Scientist: The target is the SirB1 N-terminal domain-containing protein from Pseudomonadota: MLRLHWGSQPVDRATLLQQLREAISTRDADIDLAETALLLAALDDPSVDLVPYRQHLDLLASDIGATTRHGSGLIECIDALRAVVYTTHGYSGDRRSYDDIQNANLIRVIDRRCGIPVSLGIICIHAWRVQGWAAAGIRSPAHFLIQVSTTGELAILDPFHQARQLDDSNLHERFTAQEGSTENAMNGVVPVSNREILLRLQNNIRIRARQRDDTALALRTTESMLVLAKDAPVFRLEIAALKAKAGEIKAAMSDIETLLEGQGAEELHEQAELLQATLKGRLN

The starting minibinder is: MDILEELKEFFEAYKEYFKEKGLDPFIELLEFMLKKAEDNPKIRRLVRAFFKSLDKLFSSEDGEFGDIYSDSLFENLVDIFFFLLK

Modelled complex:
């Protein structure tokens, strides 16, 4: 009934990572997308009180519920989403500083009312799903989109551009322009898992952190991505390389050993063994 | 086929591809890696793994999270390559 006493102030990073593991331990469909995105944001500032952010997410959903009528059709529900999120609460796509890392941190997105397609998509999906309506992310090469439905009808929305609805022509242009292929772009519209949405959110931070040579941020972000991807070996190798760059040689060695003992890493074994041999020389 | 000869054939194929796409910085990176592999047989296998990963990246075959995994793999190979040169 009341969420006000739920763990509102994690005290360290290890605790946040355990909360993250618990948040994604359920079936993918049952993952609380917005709550998990708040936990990810808190990894970069563990001192932030999450209660006001949870209350804001509840308010967004409540305002949509109050704006829709009994028996509302899909278009009316979309109009409510657009009005509440983008007009009443003032959210927008960040056209001026798109590459700002804050646009992928849900705490900062809520504070600034400004984000990128995937972070705004999480806001929209959350507010839609609380109504009991279905929503999912859509894999797109150039632009994260969302799929929404109410009573069996569905629409594709662009969360970066006011959650406007896209038609078949808009989708065709987006997918063919980005892939450089003559293949049918309509067959490329695939709903994605909640884990993929969260991975794409974090990937925005990881890319920017690496571009800035911010090894500490890149490491923290990639560690969260390892959790989200259920120990995918490519991220374990990246973590080992980042630890080696930071001078944490024994920790890097431990990650390499875990990778080499794990399943599904055969294509990475040569790179891991080369890194391992180099690090062994530096320990002596 | 000799690993170094294999790398040279791969470089020439990708050189033309990147020229056509206007991606000259990638040509410069591949040429640098090839020169280092010529001078140091110990890194030839790593450079081959990088070239194969690049071929996979531009082949656009994706599974779940495929583009994110490909980005990470590419960056890992670059990082390890430069780490080995130190």
């Amino acid at each position: 009934m009341l969420r006000l006493h739920w763990g509102s102030q994690p005290v360290d990073r290890a605790t946040l990572l355990q909360q993250l593991r618990e948040a994604i331990s359920t079936r993918d469909a049952d993952i609380d997308l917005a709550e998990t995105a708040l936990l990810l944001a808190a990894l970069d500032d563990p001192s932030v009180d999450l209660v006001p952010y949870r209350q804001h997410l509840d308010l967004l959903a409540s305002d949509i519920g109050a704006t829709t009528r009994h028996g509302s059709g899909l278009i009316e529900c979309i109009d409510a989403l657009r009005a509440v999120v983008y007009t009443t609460h003032g959210y927008s796509g960040d056209r001026r500083s798109y590459d700002d890392i804050q646009n992928a941190n849900l705490i900062r997105v809520i504070d600034r009312r400004c984000g990128i397609p995937v972070s705004l998509g999480i806001i929209c999906i959350h507010a839609w799903r609380v109504q009991g309506w279905a929503a999912a992310g859509i894999r797109s090469p150039a632009h994260f989109l969302i799929q929404v439905s109410t009573t069996g009808e569905l629409a594709i929305l662009d969360p970066f551009h006011q959650a406007r609805q896209l038609d078949d022509s808009n989708l065709h242009e987006r997918f063919t322009a980005q892939e450089g292929s003559t293949e049918n772009a309509m067959n490329g519209v695939v709903p994605v898992s909640n884990r993929e949405i969260l991975l794409r959110l974090q990937n925005n931070i990881r890319i920017r952190a690496r571009q800035r040579d911010d090894t500490a941020l890149a490491l923290r972000t990639t560690e969260s991505m390892l959790v989200l991807a259920k120990d995918a070996p490519v991220f374990r190798l990246e973590i080992a390389a980042l630890k080696a760059k930071a001078g944490e040689i024994k920790a890097a060695m431990s990650d390499i050993e875990t990778l080499l003992e794990g399943q599904g890493a055969e294509e990475l074994h040569e790179q891991a063994e080369l890194l391992q041999a180099t690090l062994k020389g530096r320990l002596n | 086929m000799d690993i170094l000869e294999e790398l040279k054939e791969f470089f020439e194929a990708y050189k033309e591809y990147f020229k056509e796409k206007g991606l000259d910085p990638f040509i410069e990176l591949l040429e640098f890696m090839l020169k280092k592999a010529e001078d140091n047989p110990k890194i030839r296998r790593l450079v081959r793994a990088f070239f194969k990963s690049l071929d996979k990246l531009f082949s656009s075959e994706d599974g779940e999270f495929g583009d994110i995994y490909s980005d990470s793999l590419f960056e890992n190979l670059v990082d390890i390559f430069f780490f080995l040169l130190k």

Colleague: Every structure and effect discussed here is predicted, with no binding measurements behind it.

Scientist: Is I80D predicted to make the binder stickier to the target?

Colleague: No, less sticky. I80, in the binder's fourth helix, rests against target L237 and Q271, whereas the mutant cannot be placed reliably. Burying a carboxylate beside leucine is probably costly.

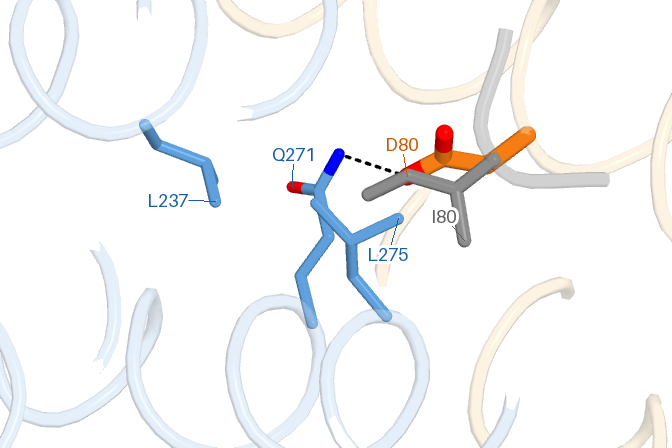
I80D is shown with the old side chain gray, the new one orange, and target L237, Q271 and L275 blue. Here and below, any dashes link polar atoms that lie close in one sampled model; some don't hold up in repeat predictions, and the text doesn't count them.

Scientist: Is E64R expected to outperform the parent sequence in binding?

Colleague: No, it underperforms. Binder loop residue E64 hydrogen-bonds to target S193. With arginine the binding position becomes uncertain, so any explanation is tentative, but nearby target R139 may repel the positive charge.

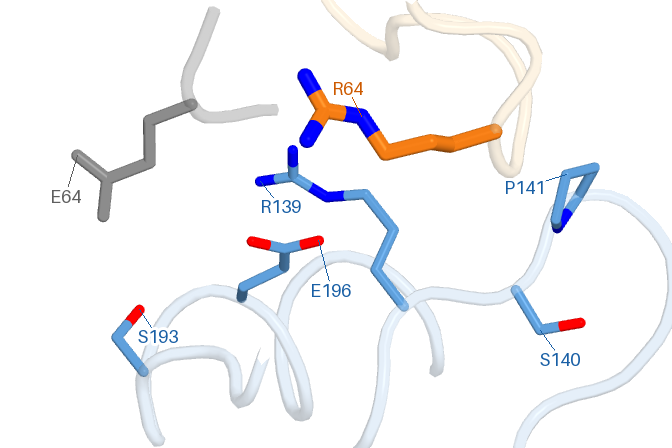
E64R is overlaid on the earlier pose, with target R139, S193 and E196.

Scientist: Judge the E75F mutant: does predicted binding drop?

Colleague: No, it climbs sharply, and this becomes the parent sequence. E75, in the binder's fourth helix, forms salt bridges with target R206 and R210 but sits close to the target's negative E238. Phenylalanine lies against all three. Removing that repulsion and offering the arginines a flat ring apparently outweighs the lost bridges. Binder A49 and S53 also gain hydrogen bonds, to target Q271 and E267 respectively.

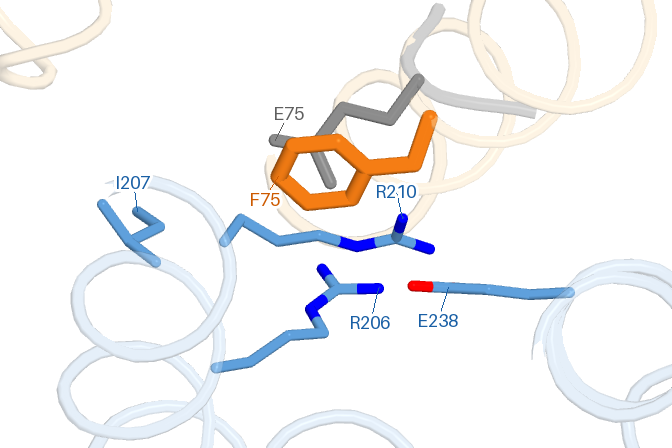
E75F is shown with target R206, I207, R210 and E238.

Scientist: Could S53V give the binder a tighter hold in the predictions?

Colleague: No, a looser one. S53, in the binder's third helix, hydrogen-bonds to target Q271 and the backbone of E267. Valine has no hydroxyl and makes no lasting contact. The binder shifts and its A49 loses a bond to Q271, suggesting that serine helps seat this helix.

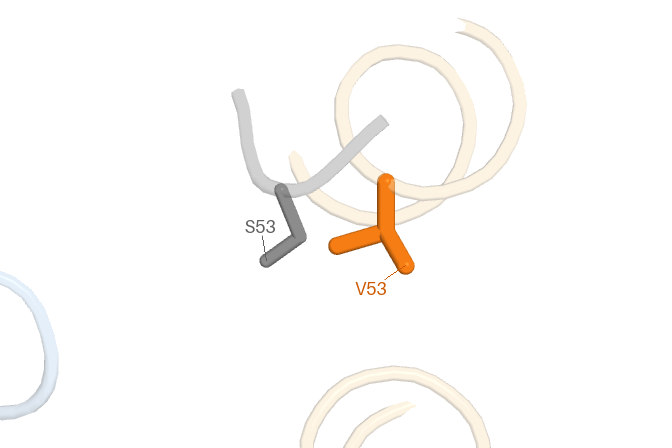
S53V is shown with the old binder overlaid on the new pose and no target residue close enough to draw.

Scientist: Does E64Y hurt predicted binding?

Colleague: No, it is essentially unchanged, and the parent sequence stays. The binder gives up its bond to target S193 but sheds a like-charge encounter with target E196, while tyrosine's backbone bonds to target R139 and R200. These changes may cancel, so losing glutamate alone seems not to explain E64R.

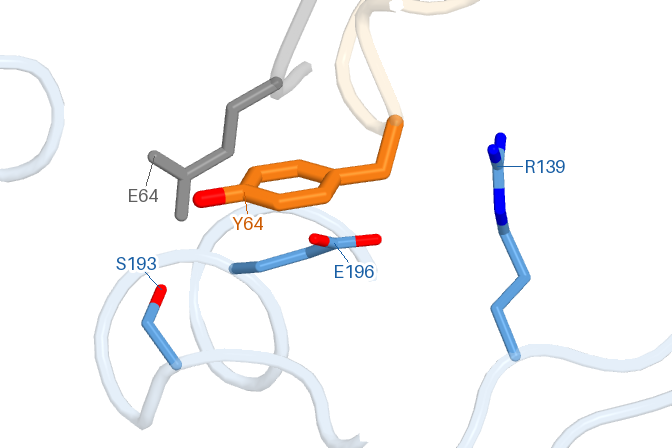
E64Y is shown with target R139, S193 and E196.

Scientist: Is Y14H favourable or unfavourable for modelled binding?

Colleague: Favourable, and it joins E75F in the parent sequence. Neither tyrosine nor histidine at this site in the binder's first helix keeps in touch with the target, so the contacts do not explain the gain.

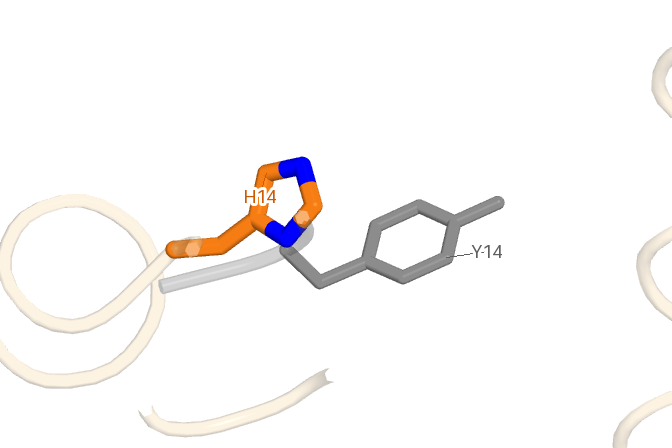
Y14H is shown with no target residue close enough to draw.

Scientist: Should we expect S53F to make the binder stickier?

Colleague: No, far less sticky. The ring leans on target E267 but replaces neither of serine's hydrogen bonds, and binder R45 and A49 lose contacts along the same target helix. As with valine, the missing hydroxyl probably matters, and the extra bulk may push the helices apart.

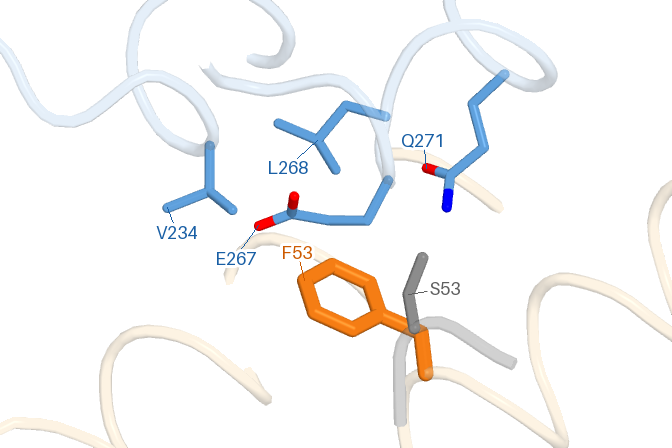
S53F is shown with target V234, E267, L268 and Q271.

Scientist: Is it correct that D79A outperforms the parent sequence in predicted binding?

Colleague: No, it underperforms badly. D79, in the binder's fourth helix, forms salt bridges with target R210 and K245 and rests against A241. Alanine only grazes A241, and hydrogen bonds rearrange along the binder helix. An acid seems well suited to the space between those positive charges.

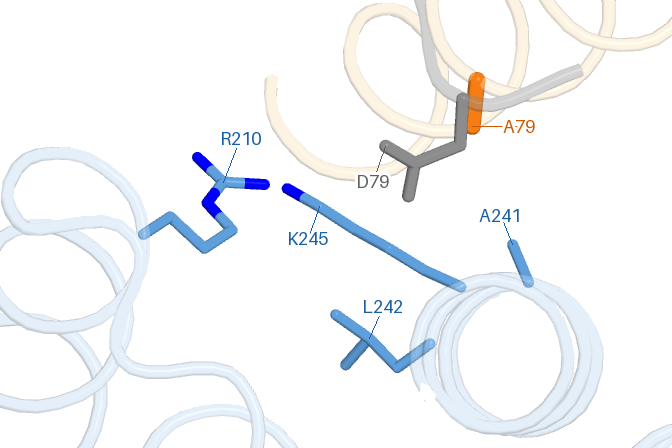
D79A is shown with target R210, A241 and K245.

Scientist: Does computed binding drop with F50M?

Colleague: Yes, steeply. Both phenylalanine and methionine at this position in the binder's third helix merely brush target Q271, so the contacts offer no explanation. The rigid ring might support the binder's own fold.

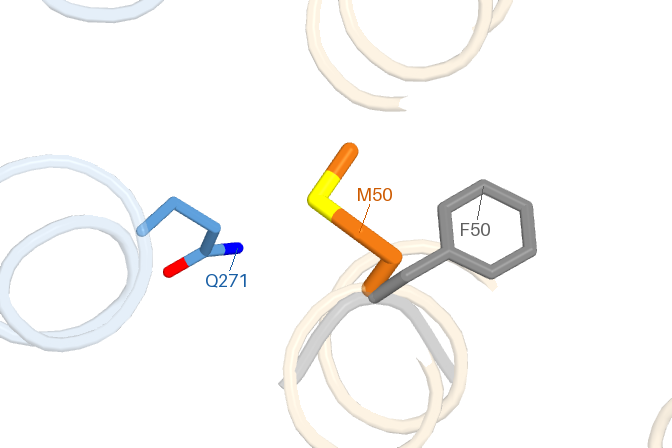
F50M is shown with target Q271.

Scientist: Could F65S tighten the modelled hold?

Colleague: No, it loosens it. Binder loop residue F65 lies across target R195, E196 and L199. Serine hydrogen-bonds to E196 through both side chain and backbone, but that apparently cannot replace the ring's broad nonpolar coverage.

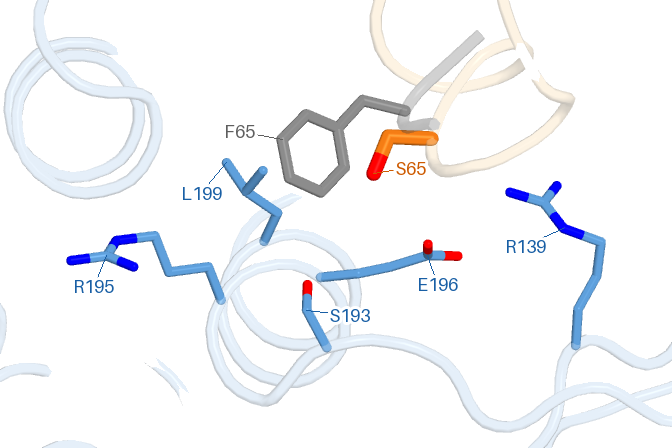
F65S is shown with target R195, E196 and L199.

Scientist: Is R45W predicted to hurt binding?

Colleague: Yes, severely. R45, in the binder's third helix, pairs with target E270 and lies against L274. Tryptophan loses the salt bridge and hardly reaches L274, while binder K42 and A49 also lose contacts. Arginine probably fits because it combines a charged tip with a nonpolar stem.

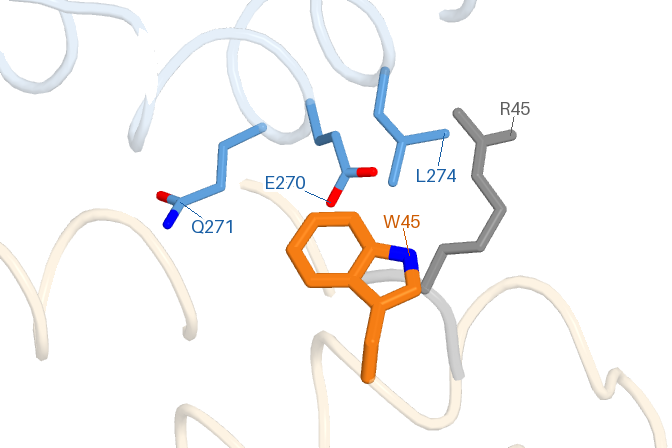
R45W is shown with target E270, Q271 and L274.

Scientist: Do the predictions make I68D favourable or unfavourable for binding?

Colleague: Neither; it looks neutral and is not kept. I68, in the binder's fourth helix, touches target L199, R200, N203 and F235. Aspartate retains only the N203 contact and the backbone bond to target R206, and binder D67 loses its salt bridge to R200. The contacts do not explain why such losses are tolerated.

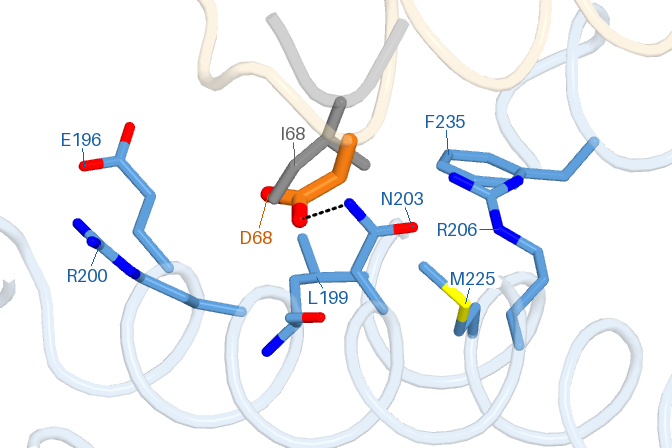
I68D is shown with target L199, R200, N203, R206 and F235.

Scientist: Does L46F make the binder stickier in the model?

Colleague: No, less sticky. L46, in the binder's third helix, sits against target L274. Phenylalanine keeps that contact and reaches target Q271, but binder I80 loses its own contact with Q271. The larger ring may disturb a snug fit.

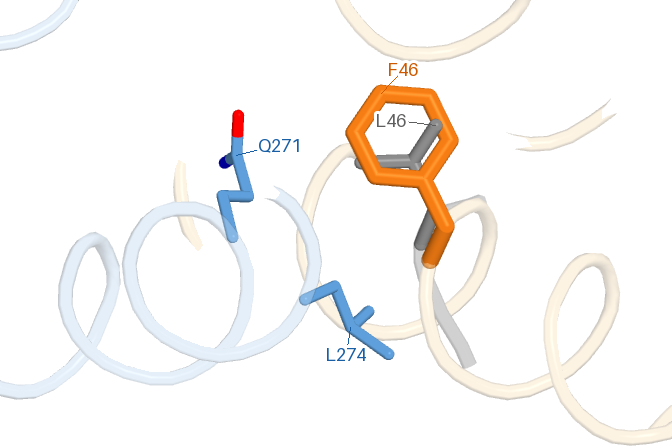
L46F is shown with target Q271 and L274.

Scientist: Would F75Y be expected to bind better than the parent sequence?

Colleague: No, it underperforms. Tyrosine meets the same target residues as phenylalanine, R206, R210 and E238, while binder D71 loses a hydrogen bond to target N203. The added hydroxyl may be awkward to accommodate, though the cause is unclear.

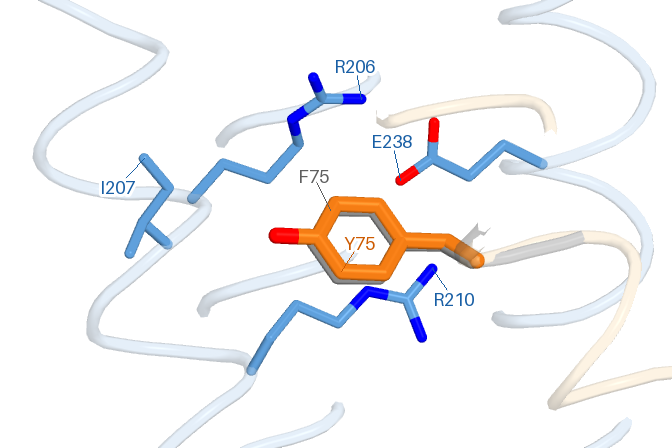
F75Y is shown with target R206, I207, R210 and E238.

Scientist: Judge F83Y: does predicted binding drop?

Colleague: Yes, sharply. F83, late in the binder's fourth helix, nestles among target A244, K245, L275, T278, L279 and R282. Tyrosine keeps all but K245. Burying its hydroxyl in this largely nonpolar pocket is the likely cost.

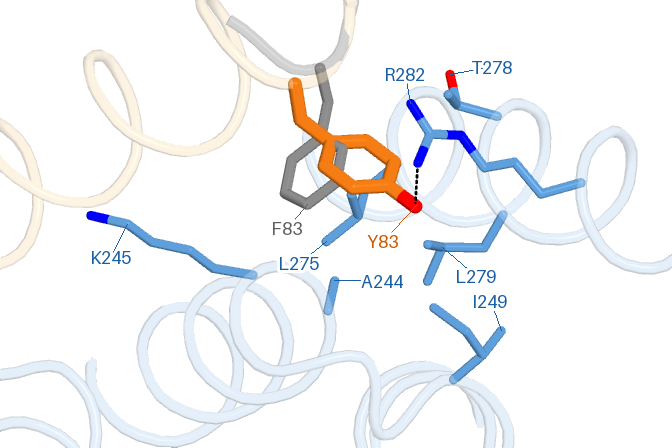
F83Y is shown with target A244, K245, L275, T278, L279 and R282.

Scientist: Could L46V give a tighter predicted hold?

Colleague: No, a much looser one. Valine still touches target L274, so the contacts alone do not account for the loss. It is shorter than leucine and less comfortable in a helix. Together with L46F, this suggests the site is particular about size and shape.

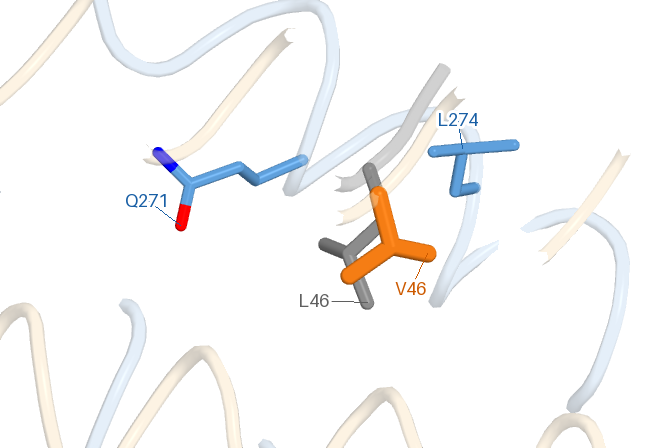
L46V is shown with target Q271 and L274.

Scientist: Does G22Y hurt computed binding?

Colleague: Yes, greatly. G22, in a binder loop, skims target Q211, while tyrosine finds no consistent partner. Binder K42 and I80 lose contacts, although F50 gains some. Glycine may permit a backbone turn that tyrosine resists.

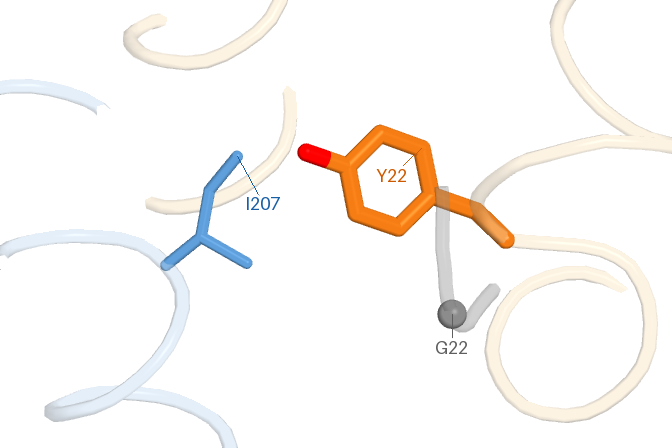
G22Y is shown with target I207 and the old binder overlaid on the new pose.

Scientist: Which design comes out best overall?

Colleague: The one carrying E75F and Y14H, predicted to bind far better than the start through a confidently modelled interface: MDILEELKEFFEAHKEYFKEKGLDPFIELLEFMLKKAEDNPKIRRLVRAFFKSLDKLFSSEDGEFGDIYSDSLFFNLVDIFFFLLK

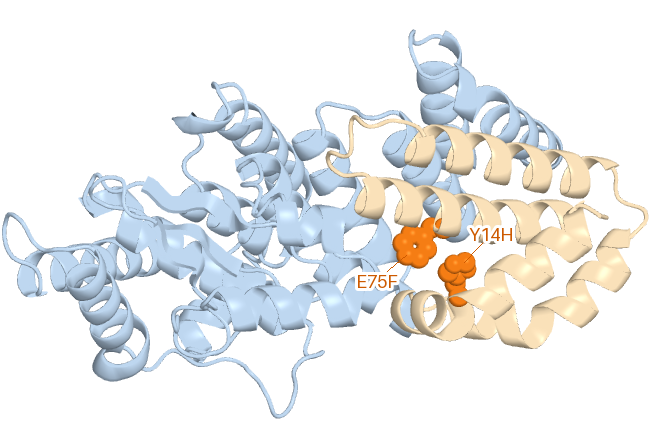
The final complex shows the target in pale blue, the binder in pale orange, and the Y14H and E75F side chains as orange spheres.

Scientist: What does this target want from a binder?

Colleague: The predictions favor an interface carried by the binder's third and fourth helices and the loop between them. On the fourth helix, they favor phenylalanine at 75 against target R206, R210 and E238, an acid at 79 between R210 and K245, a nonpolar residue at 80 beside L237, and phenylalanine at 83 in the pocket around L275 and L279.

On the third helix, they favor arginine at 45 for target E270, leucine at 46 for L274, and a small hydrogen-bonding serine at 53 for E267 and Q271. The loop does better with a ring at 65 covering target L199. Binder H14, G22 and F50 are also preferred, despite little or no target contact.

Position 68 tolerates aspartate, and 64 accepts tyrosine but not arginine. The predictions argue against adding hydroxyls to the rings at 75 and 83, putting an acid at 80, resizing 46, or trading the polar contacts at 45, 53 and 79 for nonpolar side chains.